The target was a bacterial ribosomal protein S18 acetylase RimI-like enzyme.

Target sequence: MNIRLEPATESQLKTLMTWLPERRQCLQWGGPQFRYPFTEQTFFEDCRWRELPSHALVNAERELLGFGQYYGRLGRCHLGRLIVSPQHRGAGLGKALVTKLVQQGCSQLDARECSLFVLKDNTPAQKLYKKLGFQEAAYPEPHDWLAGCNYMIAPSENFIA

Starting nanobody, numbered sequentially along the chain: QVQLQESGGGLVQPGGSLRLSCAASGRTRGAFVDGWFRQAPGKGREFVASIYWYRGATDYTDSVKGRFTISRDNAKNTMYLQMNNLKPEDTATYYCARGNVDPRPYFREGYLHWGQGTQVTVSS

The predicted pose of the binder on its target:
Amino acid sequence: MNIRLEPATESQLKTLMTWLPERRQCLQWGGPQFRYPFTEQTFFEDCRWRELPSHALVNAERELLGFGQYYGRLGRCHLGRLIVSPQHRGAGLGKALVTKLVQQGCSQLDARECSLFVLKDNTPAQKLYKKLGFQEAAYPEPHDWLAGCNYMIAPSENFIA
Amino acid sequence: QVQLQESGGGLVQPGGSLRLSCAASGRTRGAFVDGWFRQAPGKGREFVASIYWYRGATDYTDSVKGRFTISRDNAKNTMYLQMNNLKPEDTATYYCARGNVDPRPYFREGYLHWGQGTQVTVSS
Repeated sequence: MNIRLEPATESQLKTLMTWLPERRQCLQWGGPQFRYPFTEQTFFEDCRWRELPSHALVNAERELLGFGQYYGRLGRCHLGRLIVSPQHRGAGLGKALVTKLVQQGCSQLDARECSLFVLKDNTPAQKLYKKLGFQEAAYPEPHDWLAGCNYMIAPSENFIA
Repeated sequence: QVQLQESGGGLVQPGGSLRLSCAASGRTRGAFVDGWFRQAPGKGREFVASIYWYRGATDYTDSVKGRFTISRDNAKNTMYLQMNNLKPEDTATYYCARGNVDPRPYFREGYLHWGQGTQVTVSS
């Protein structure tokens, strides 16, 4: 197994900045309150990578393949800021990233479920999450920024290794 | 259910120090941040400090920066607030809290578990 999850480093976050070259990609990844254009300082502040568990998916050479975060939300392991390297798309890395984050995050947070938001028009991500056992669920609080997203939940048992 | 129990409050002279403790017992699903809030008589409850479980990142309200330090002991499931150079304005009931929603430190809705409070009084 050459692919592993490790805590993200400052150097890896700087690499991640290069994956978000336009406002639309940045807002899709970071959310509507993420500032764009960003500097190094505003990117680190808005990412909140020191507060939220932030992890890099790497190969044996420690090349950055993907990034993601998890934190508690409504008692679940909530996944956010999920992204795969533009140079390694199509290699099943999205499934690997989600699976490894859920495994670690549900254990660390003592959570029985995991959750995420996904844009309604992001058909590839929607299909991936459904294959992983995520199902749409109602979000208990209305927010303007959720209007274009689905809230999805999966049991942590789906990801036991 | 997690139960949070504060201790260490008391009466202290201006310039003095106190160390508050918050012991947690029981299970908290999805928690990832601990915090301290305070409430002076006739005022709302305000954020004081937070510490994230992940890398121990901390945040403080401006009026306590450089004087207060939040920390955790994971083995004892206990968090602490070291309060140095105390001022009369720090007089309040201090509450510990544990959160699992929205990482913004001022959102009380993200802190689902609260202690009963411990009184800190700073006076001559």

All structures and changes in binding described here were computed, not measured.

The first design made two changes in the binder's CDR1, Arg27Lys and Arg29Gln. Both arginines had formed salt bridges with the target's Asp110. The predicted binding outcome, with the starting nanobody as the point of comparison, was a wash. Lys27 only grazed Asp110 and Gln29 had no lasting contact, suggesting that those bridges contributed little. The starting sequence remained the running best.

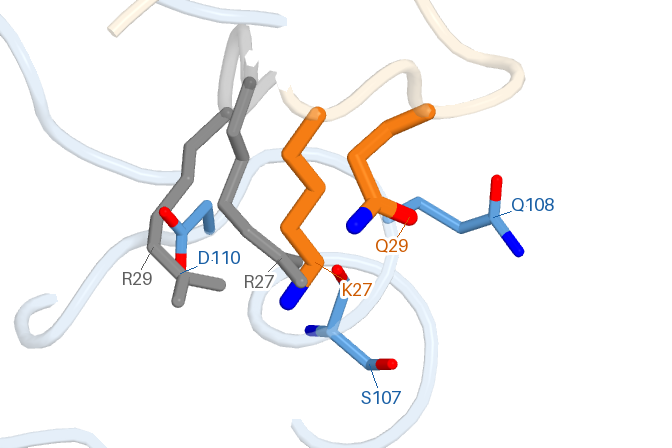
Arg27Lys and Arg29Gln near the target's Ser107, Gln108 and Asp110, with old side chains in gray, new ones in orange and target residues in blue. Here and below, any dashes link polar atoms that lie close in one sampled model; some don't hold up in repeat predictions, and the text doesn't count them.

Next came Asn100Glu in CDR3, where the asparagine had brushed the target's Gly72 through Gly75. In terms of predicted binding, this was a large improvement, and it became the running best. Glu100 itself held no steady contact. Instead the pose shifted, bringing the binder's Trp53 against the target's Pro53, Gln108 and Leu109, while the Arg29 salt bridge disappeared. The benefit was probably indirect, perhaps through loop shape.

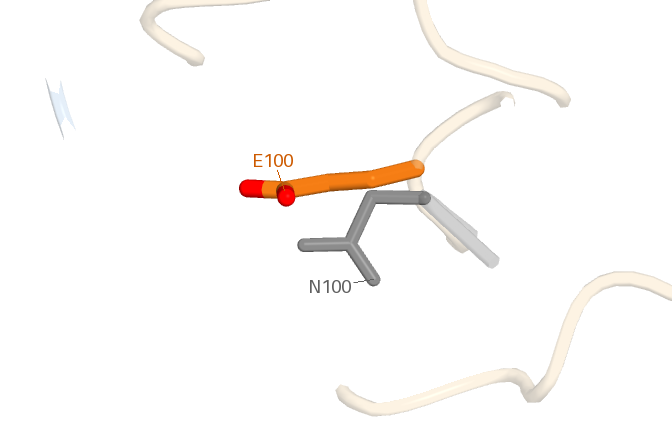
Asn100Glu, with no target residue close enough to be drawn.

Tyr52Phe removed the hydroxyl from a CDR2 residue that had hydrogen-bonded to the target's Arg48 and rested against Glu51. The result was likely a far poorer binder than the running best. No reliable pose emerged, so the hydrogen bond may have been an important anchor in this background.

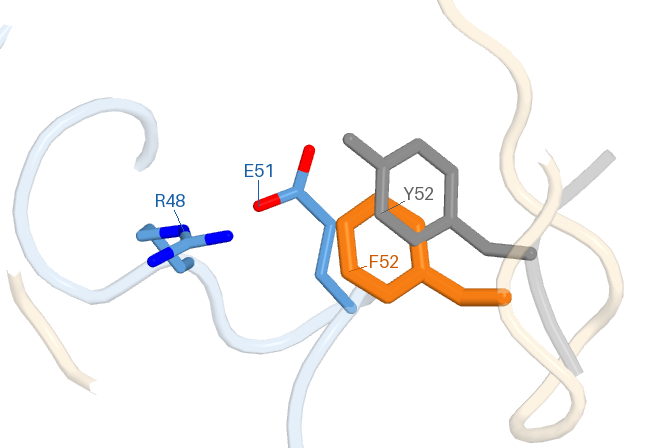
Tyr52Phe with the target's Arg48 and Glu51.

Tyr52Phe was then paired with Arg55Gly. Also in CDR2, Arg55 had hydrogen-bonded to the backbone of the target's Ala8 and lain against Trp49 and Arg50. The predicted call was much worse, again without a dependable pose. Since Tyr52Phe alone had done the same, this said little about the glycine.

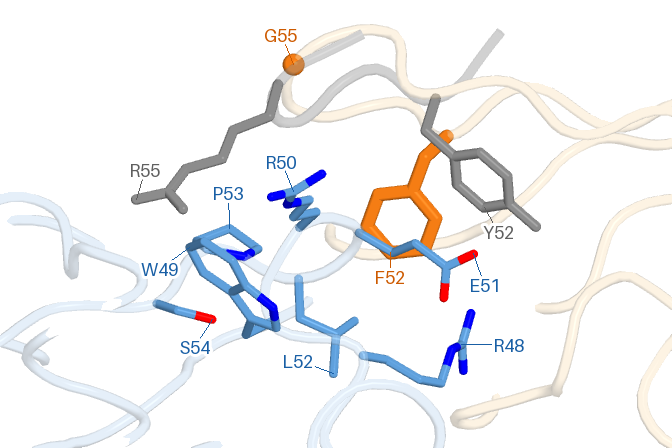
Tyr52Phe and Arg55Gly beside the target's Arg48 through Ser54.

Pro105Arg replaced a CDR3 proline that had sat against the target's Gln33 and Asp46. It seemed to diminish modelled affinity sharply. Arg105 hardly reached Gln33 and Arg48, the binder's Tyr106 lost its hold on the target's Arg35, and the binder's Arg104 ended up near the target's Arg73. Losing proline's rigidity and adding positive charge near target arginines could both have hurt.

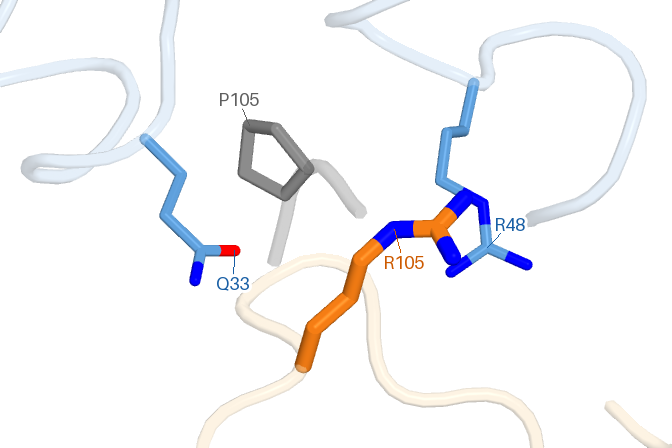
Pro105Arg with the target's Gln33 and Arg48.

Another design combined Tyr54Leu and Arg55Ile in CDR2. Tyr54 had covered the target's Arg50 through Pro53 and hydrogen-bonded to the backbone of Ser54, while Arg55 had bound the Ala8 backbone. Against the running best, the predicted outcome was a heavy loss, with no convincing pose. Neither aliphatic side chain could supply those hydrogen bonds, though the blame could not be divided between them.

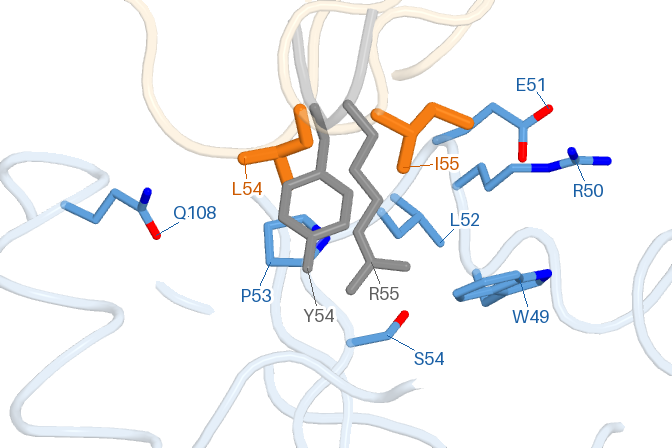
Tyr54Leu and Arg55Ile with the target's Trp49 through Ser54 and Gln108.

Arg27Gln came with Gly30Lys in CDR1. Arg27 had leaned on the target's Asp110, and Gly30 had skimmed Tyr71, Gly72 and Leu109. For predicted binding, this was a step backward from the running best. Gln27 made no regular contact, Lys30 settled against the target's Gln108, and the pose moved, separating the binder's Trp53 from Leu109. A long side chain may have been hard to fit where glycine had been.

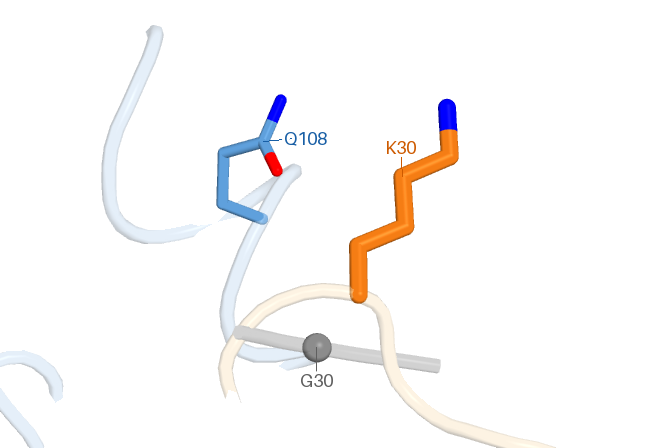
Gly30Lys beside the target's Gln108.

The next design joined Ala31Val in CDR1 to Tyr52Phe. Ala31 had only lightly touched the target's Glu51 through Pro53, Tyr71, Gly72 and Leu109, and Tyr52 still had its bond to Arg48. This was likely a better binder than the running best, and both changes were carried forward. Val31 nestled against the target's Pro53, Tyr70 and Leu109, while Phe52 stayed on Glu51 without the hydrogen bond. Because Tyr52Phe alone had fared so badly, the valine deserved the credit, probably for filling a hydrophobic space that alanine had left open.

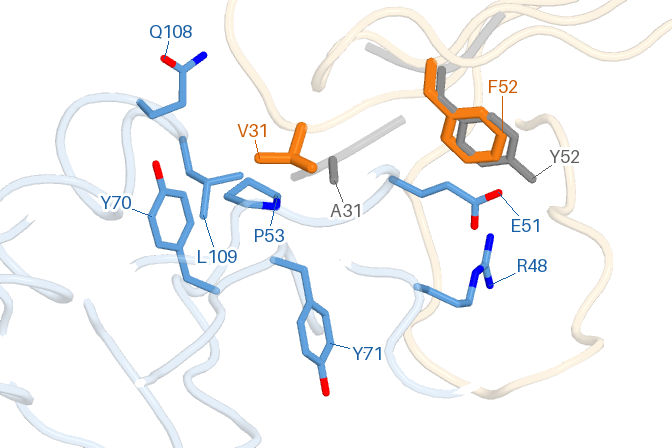
Ala31Val and Tyr52Phe among target residues including Arg48, Glu51, Pro53, Tyr70 and Leu109.

Arg55Gly was then tried alone, removing the side chain that had reached the target's Ala8, Trp49 and Arg50. The computed call was far worse, and no trustworthy pose was found. This time the loss belonged to position 55. Arginine's long stem and hydrogen-bonding tip probably both helped, and glycine may also have loosened the loop.

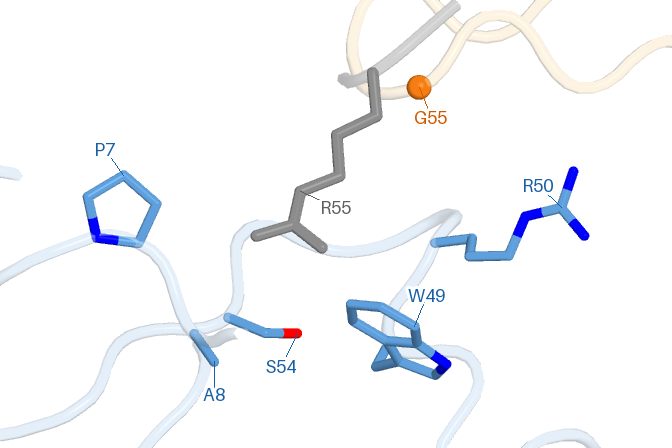
Arg55Gly with the target's Pro7, Ala8, Trp49, Arg50 and Ser54.

Asp102Leu and Phe107Ile both changed CDR3. Asp102 had hydrogen-bonded through its backbone to the target's Arg48, which Phe107 had barely reached. The pair seemed to enhance predicted affinity and joined the running best. Leu102 kept the backbone bond and added packing against the target's Tyr71, while Ile107 had no stable contact. The binder's Val101 also gained a backbone bond to Arg48. Leucine against an aromatic ring was a plausible source of the gain, but neither change was tested alone.

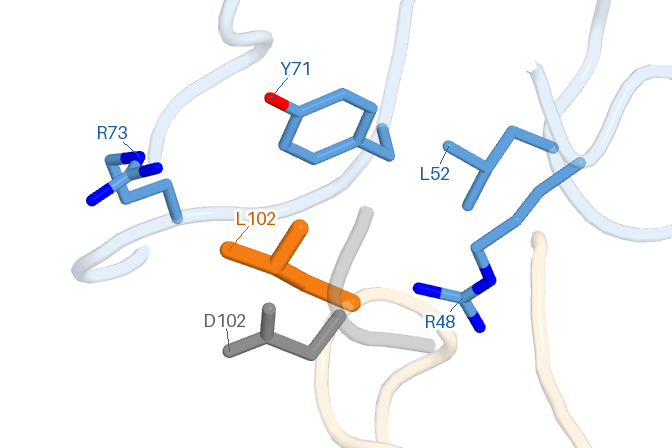
Asp102Leu with the target's Arg48, Leu52, Tyr71 and Arg73.

Val31Ile was combined with Tyr54Phe. Val31 had been touching the target's Pro53 and Leu109, and Tyr54 had spanned Arg50 through His55, with its hydrogen bond to Ser54. Compared with the running best, the modelled outcome was a large loss. Both replacements still packed in the same places, but the Ser54 bond was gone, and the binder's Val101 lost its contacts with Arg48 and Tyr71. The missing hydroxyl, crowding by isoleucine or both could have been responsible.

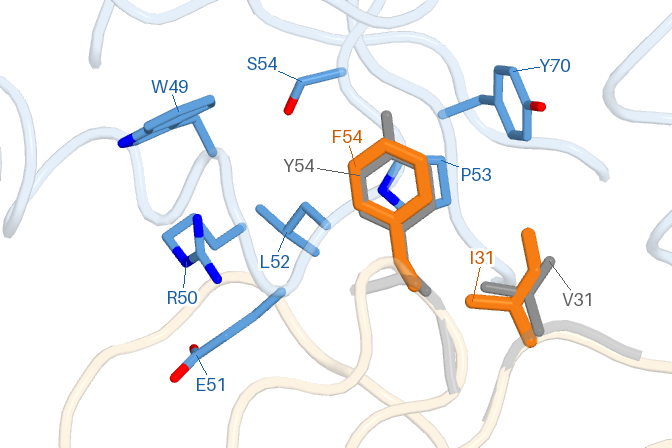
Val31Ile and Tyr54Phe with the target's Trp49 through Ser54 and Tyr70.

Trp53Thr and Tyr54Asn replaced neighboring CDR2 aromatics, which had rested on the target's Gln108 and its Arg50 through His55 stretch, respectively. In predicted binding, this was a long step backward. Thr53 found no steady partner, and Asn54 only hydrogen-bonded to the backbone of the target's Glu51. The pose shifted, pulling the binder's Val31 off the target's Pro53. Small polar side chains apparently could not replace the surface the rings had covered.

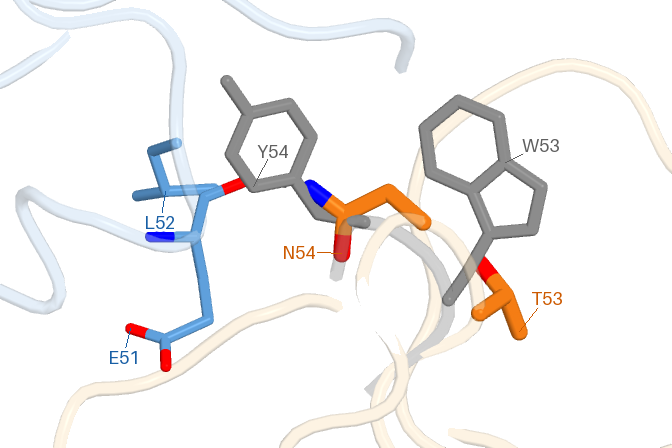
Trp53Thr and Tyr54Asn with the target's Glu51 and Leu52.

Tyr54Asn appeared again, now with Phe52Ile, so the rings lying on the target's Arg50 through His55, Phe52's at Glu51, were both replaced. This was likely a much weaker binder than the running best. Without a credible pose there were no new contacts to inspect, but a need for flat, broad side chains here would fit.

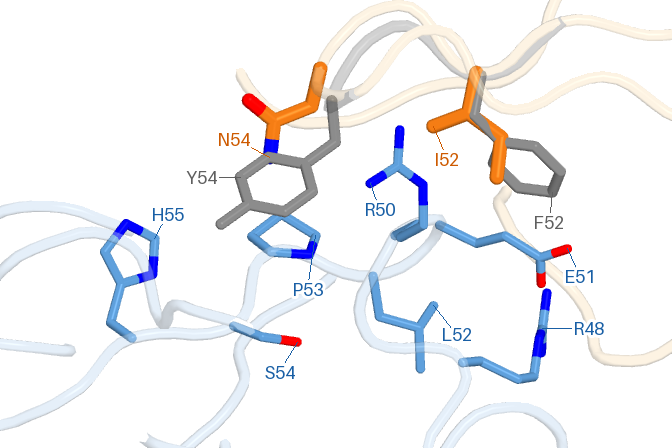
Phe52Ile and Tyr54Asn with the target's Arg48 and Arg50 through His55.

Gly30Thr was paired with Tyr54Asp. Gly30 had just grazed the target's Gln108, and Tyr54 had its broad contact around Pro53. The predicted call was much worse, and the binder had no well-defined pose. Aspartate gave up the ring and would have put negative charge near the target's Glu51, though the threonine may also have interfered.

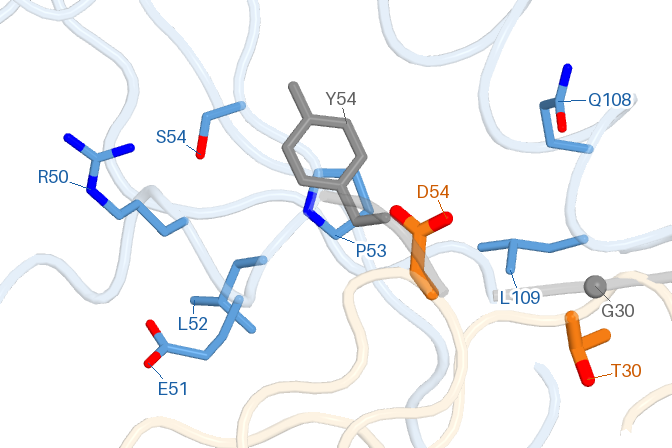
Gly30Thr and Tyr54Asp with the target's Arg50 through Ser54, Gln108 and Leu109.

Tyr54Trp changed the same ring over the target's Arg50 through His55, alongside Pro103Tyr at a CDR3 position that had scarcely touched Arg48. Together they seemed to enhance computed affinity, giving a new running best. Trp54 covered the old patch, extended to the target's Pro7, and hydrogen-bonded to the backbones of Trp49 and Leu52. Tyr103 remained marginal to the interface. The contacts pointed to tryptophan, a larger ring that still offered a hydrogen-bond donor, although its effect was not isolated.

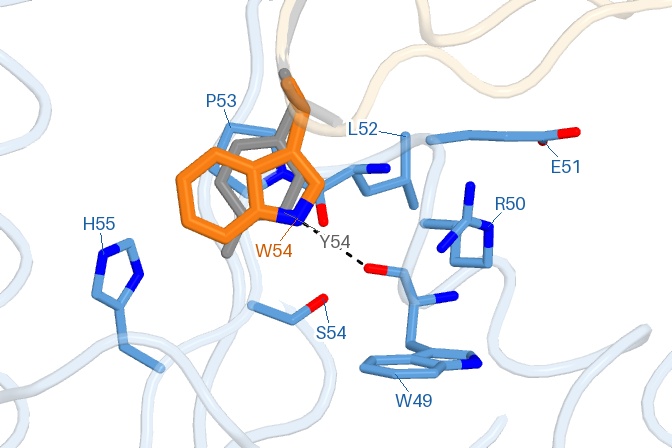
Tyr54Trp with the target's Trp49 through His55.

Phe52Leu came with Val101Ile. Phe52 had lain on the target's Glu51, while Val101 in CDR3 had packed against Leu52 and Tyr71 and bonded through its backbone to Arg48. The predicted outcome against the running best was a steep loss, with no reliable pose. Even these conservative swaps may have spoiled a close fit, though either could have been the cause.

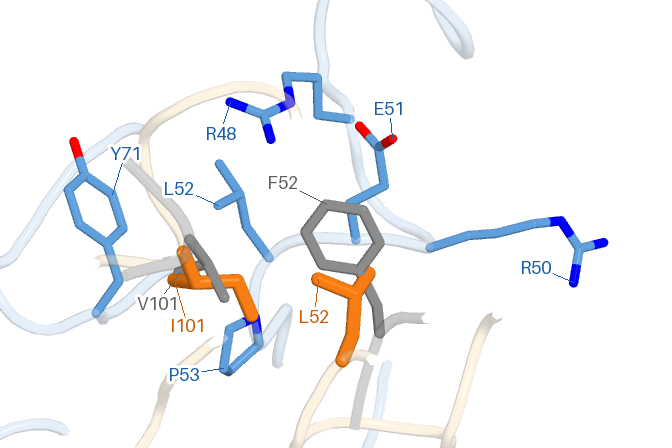
Phe52Leu and Val101Ile with the target's Arg48, Arg50 through Pro53 and Tyr71.

Trp54Tyr and Val101Thr changed the tryptophan that had stretched from the target's Pro7 to His55 and the valine that had sat on Leu52 and Tyr71. In terms of predicted binding, this fell far behind the running best. Tyr54 recovered the Ser54 bond but reached neither Pro7 nor His55. Thr101 kept the backbone bond to Arg48 but lost the packing, perhaps because a hydroxyl suited that hydrophobic spot poorly. Both changes probably contributed.

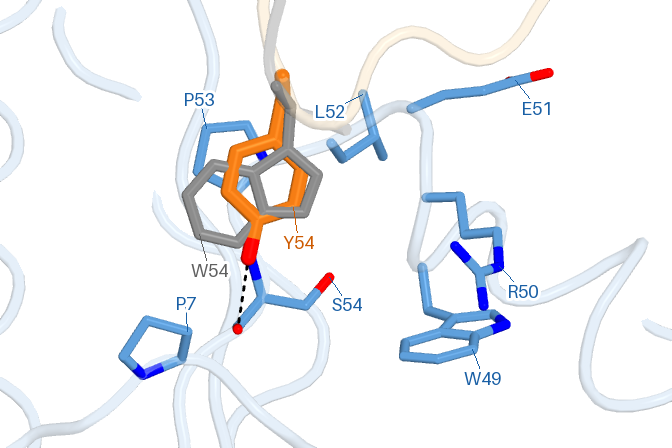
Trp54Tyr with the target's Pro7 and Trp49 through Ser54.

The best design overall was the one that introduced Tyr54Trp and Pro103Tyr, on top of Asn100Glu, Ala31Val, Tyr52Phe, Asp102Leu and Phe107Ile. It had a confidently modelled interface and was predicted to bind far better than the starting nanobody.

Its sequence: QVQLQESGGGLVQPGGSLRLSCAASGRTRGVFVDGWFRQAPGKGREFVASIFWWRGATDYTDSVKGRFTISRDNAKNTMYLQMNNLKPEDTATYYCARGEVLYRPYIREGYLHWGQGTQVTVSS

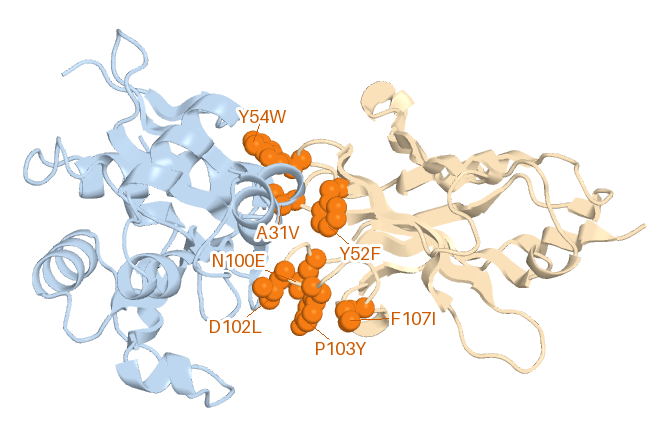
The whole final complex, with the target in pale blue, the binder in pale orange and side chains that differ from the start as orange spheres.

The predictions favored a binder that covered the target's Arg48 through His55 and the hydrophobic surface around Tyr70, Tyr71 and Leu109. In CDR2, that meant a large aromatic with a hydrogen-bond donor at 54, preferably tryptophan, and arginine at 55 reaching the target's Ala8. The better designs also kept rings at 52 and 53, with phenylalanine at 52 tolerated once Val31 was present.

Elsewhere, the predictions favored compact hydrophobic side chains: the binder's Val31 against the target's Pro53 and Leu109, and its Val101 and Leu102 against Tyr71, with their backbones bonded to Arg48. Glu100 helped without a direct contact, while the CDR1 salt bridges to Asp110 looked dispensable.

The clearest things to avoid were glycine at 55 and arginine in place of Pro105. On the weaker evidence of paired changes, the predictions also disfavored non-aromatic residues at 52 through 54, loss of the donor at 54, replacing Gly30, and enlarging either valine or making Val101 polar.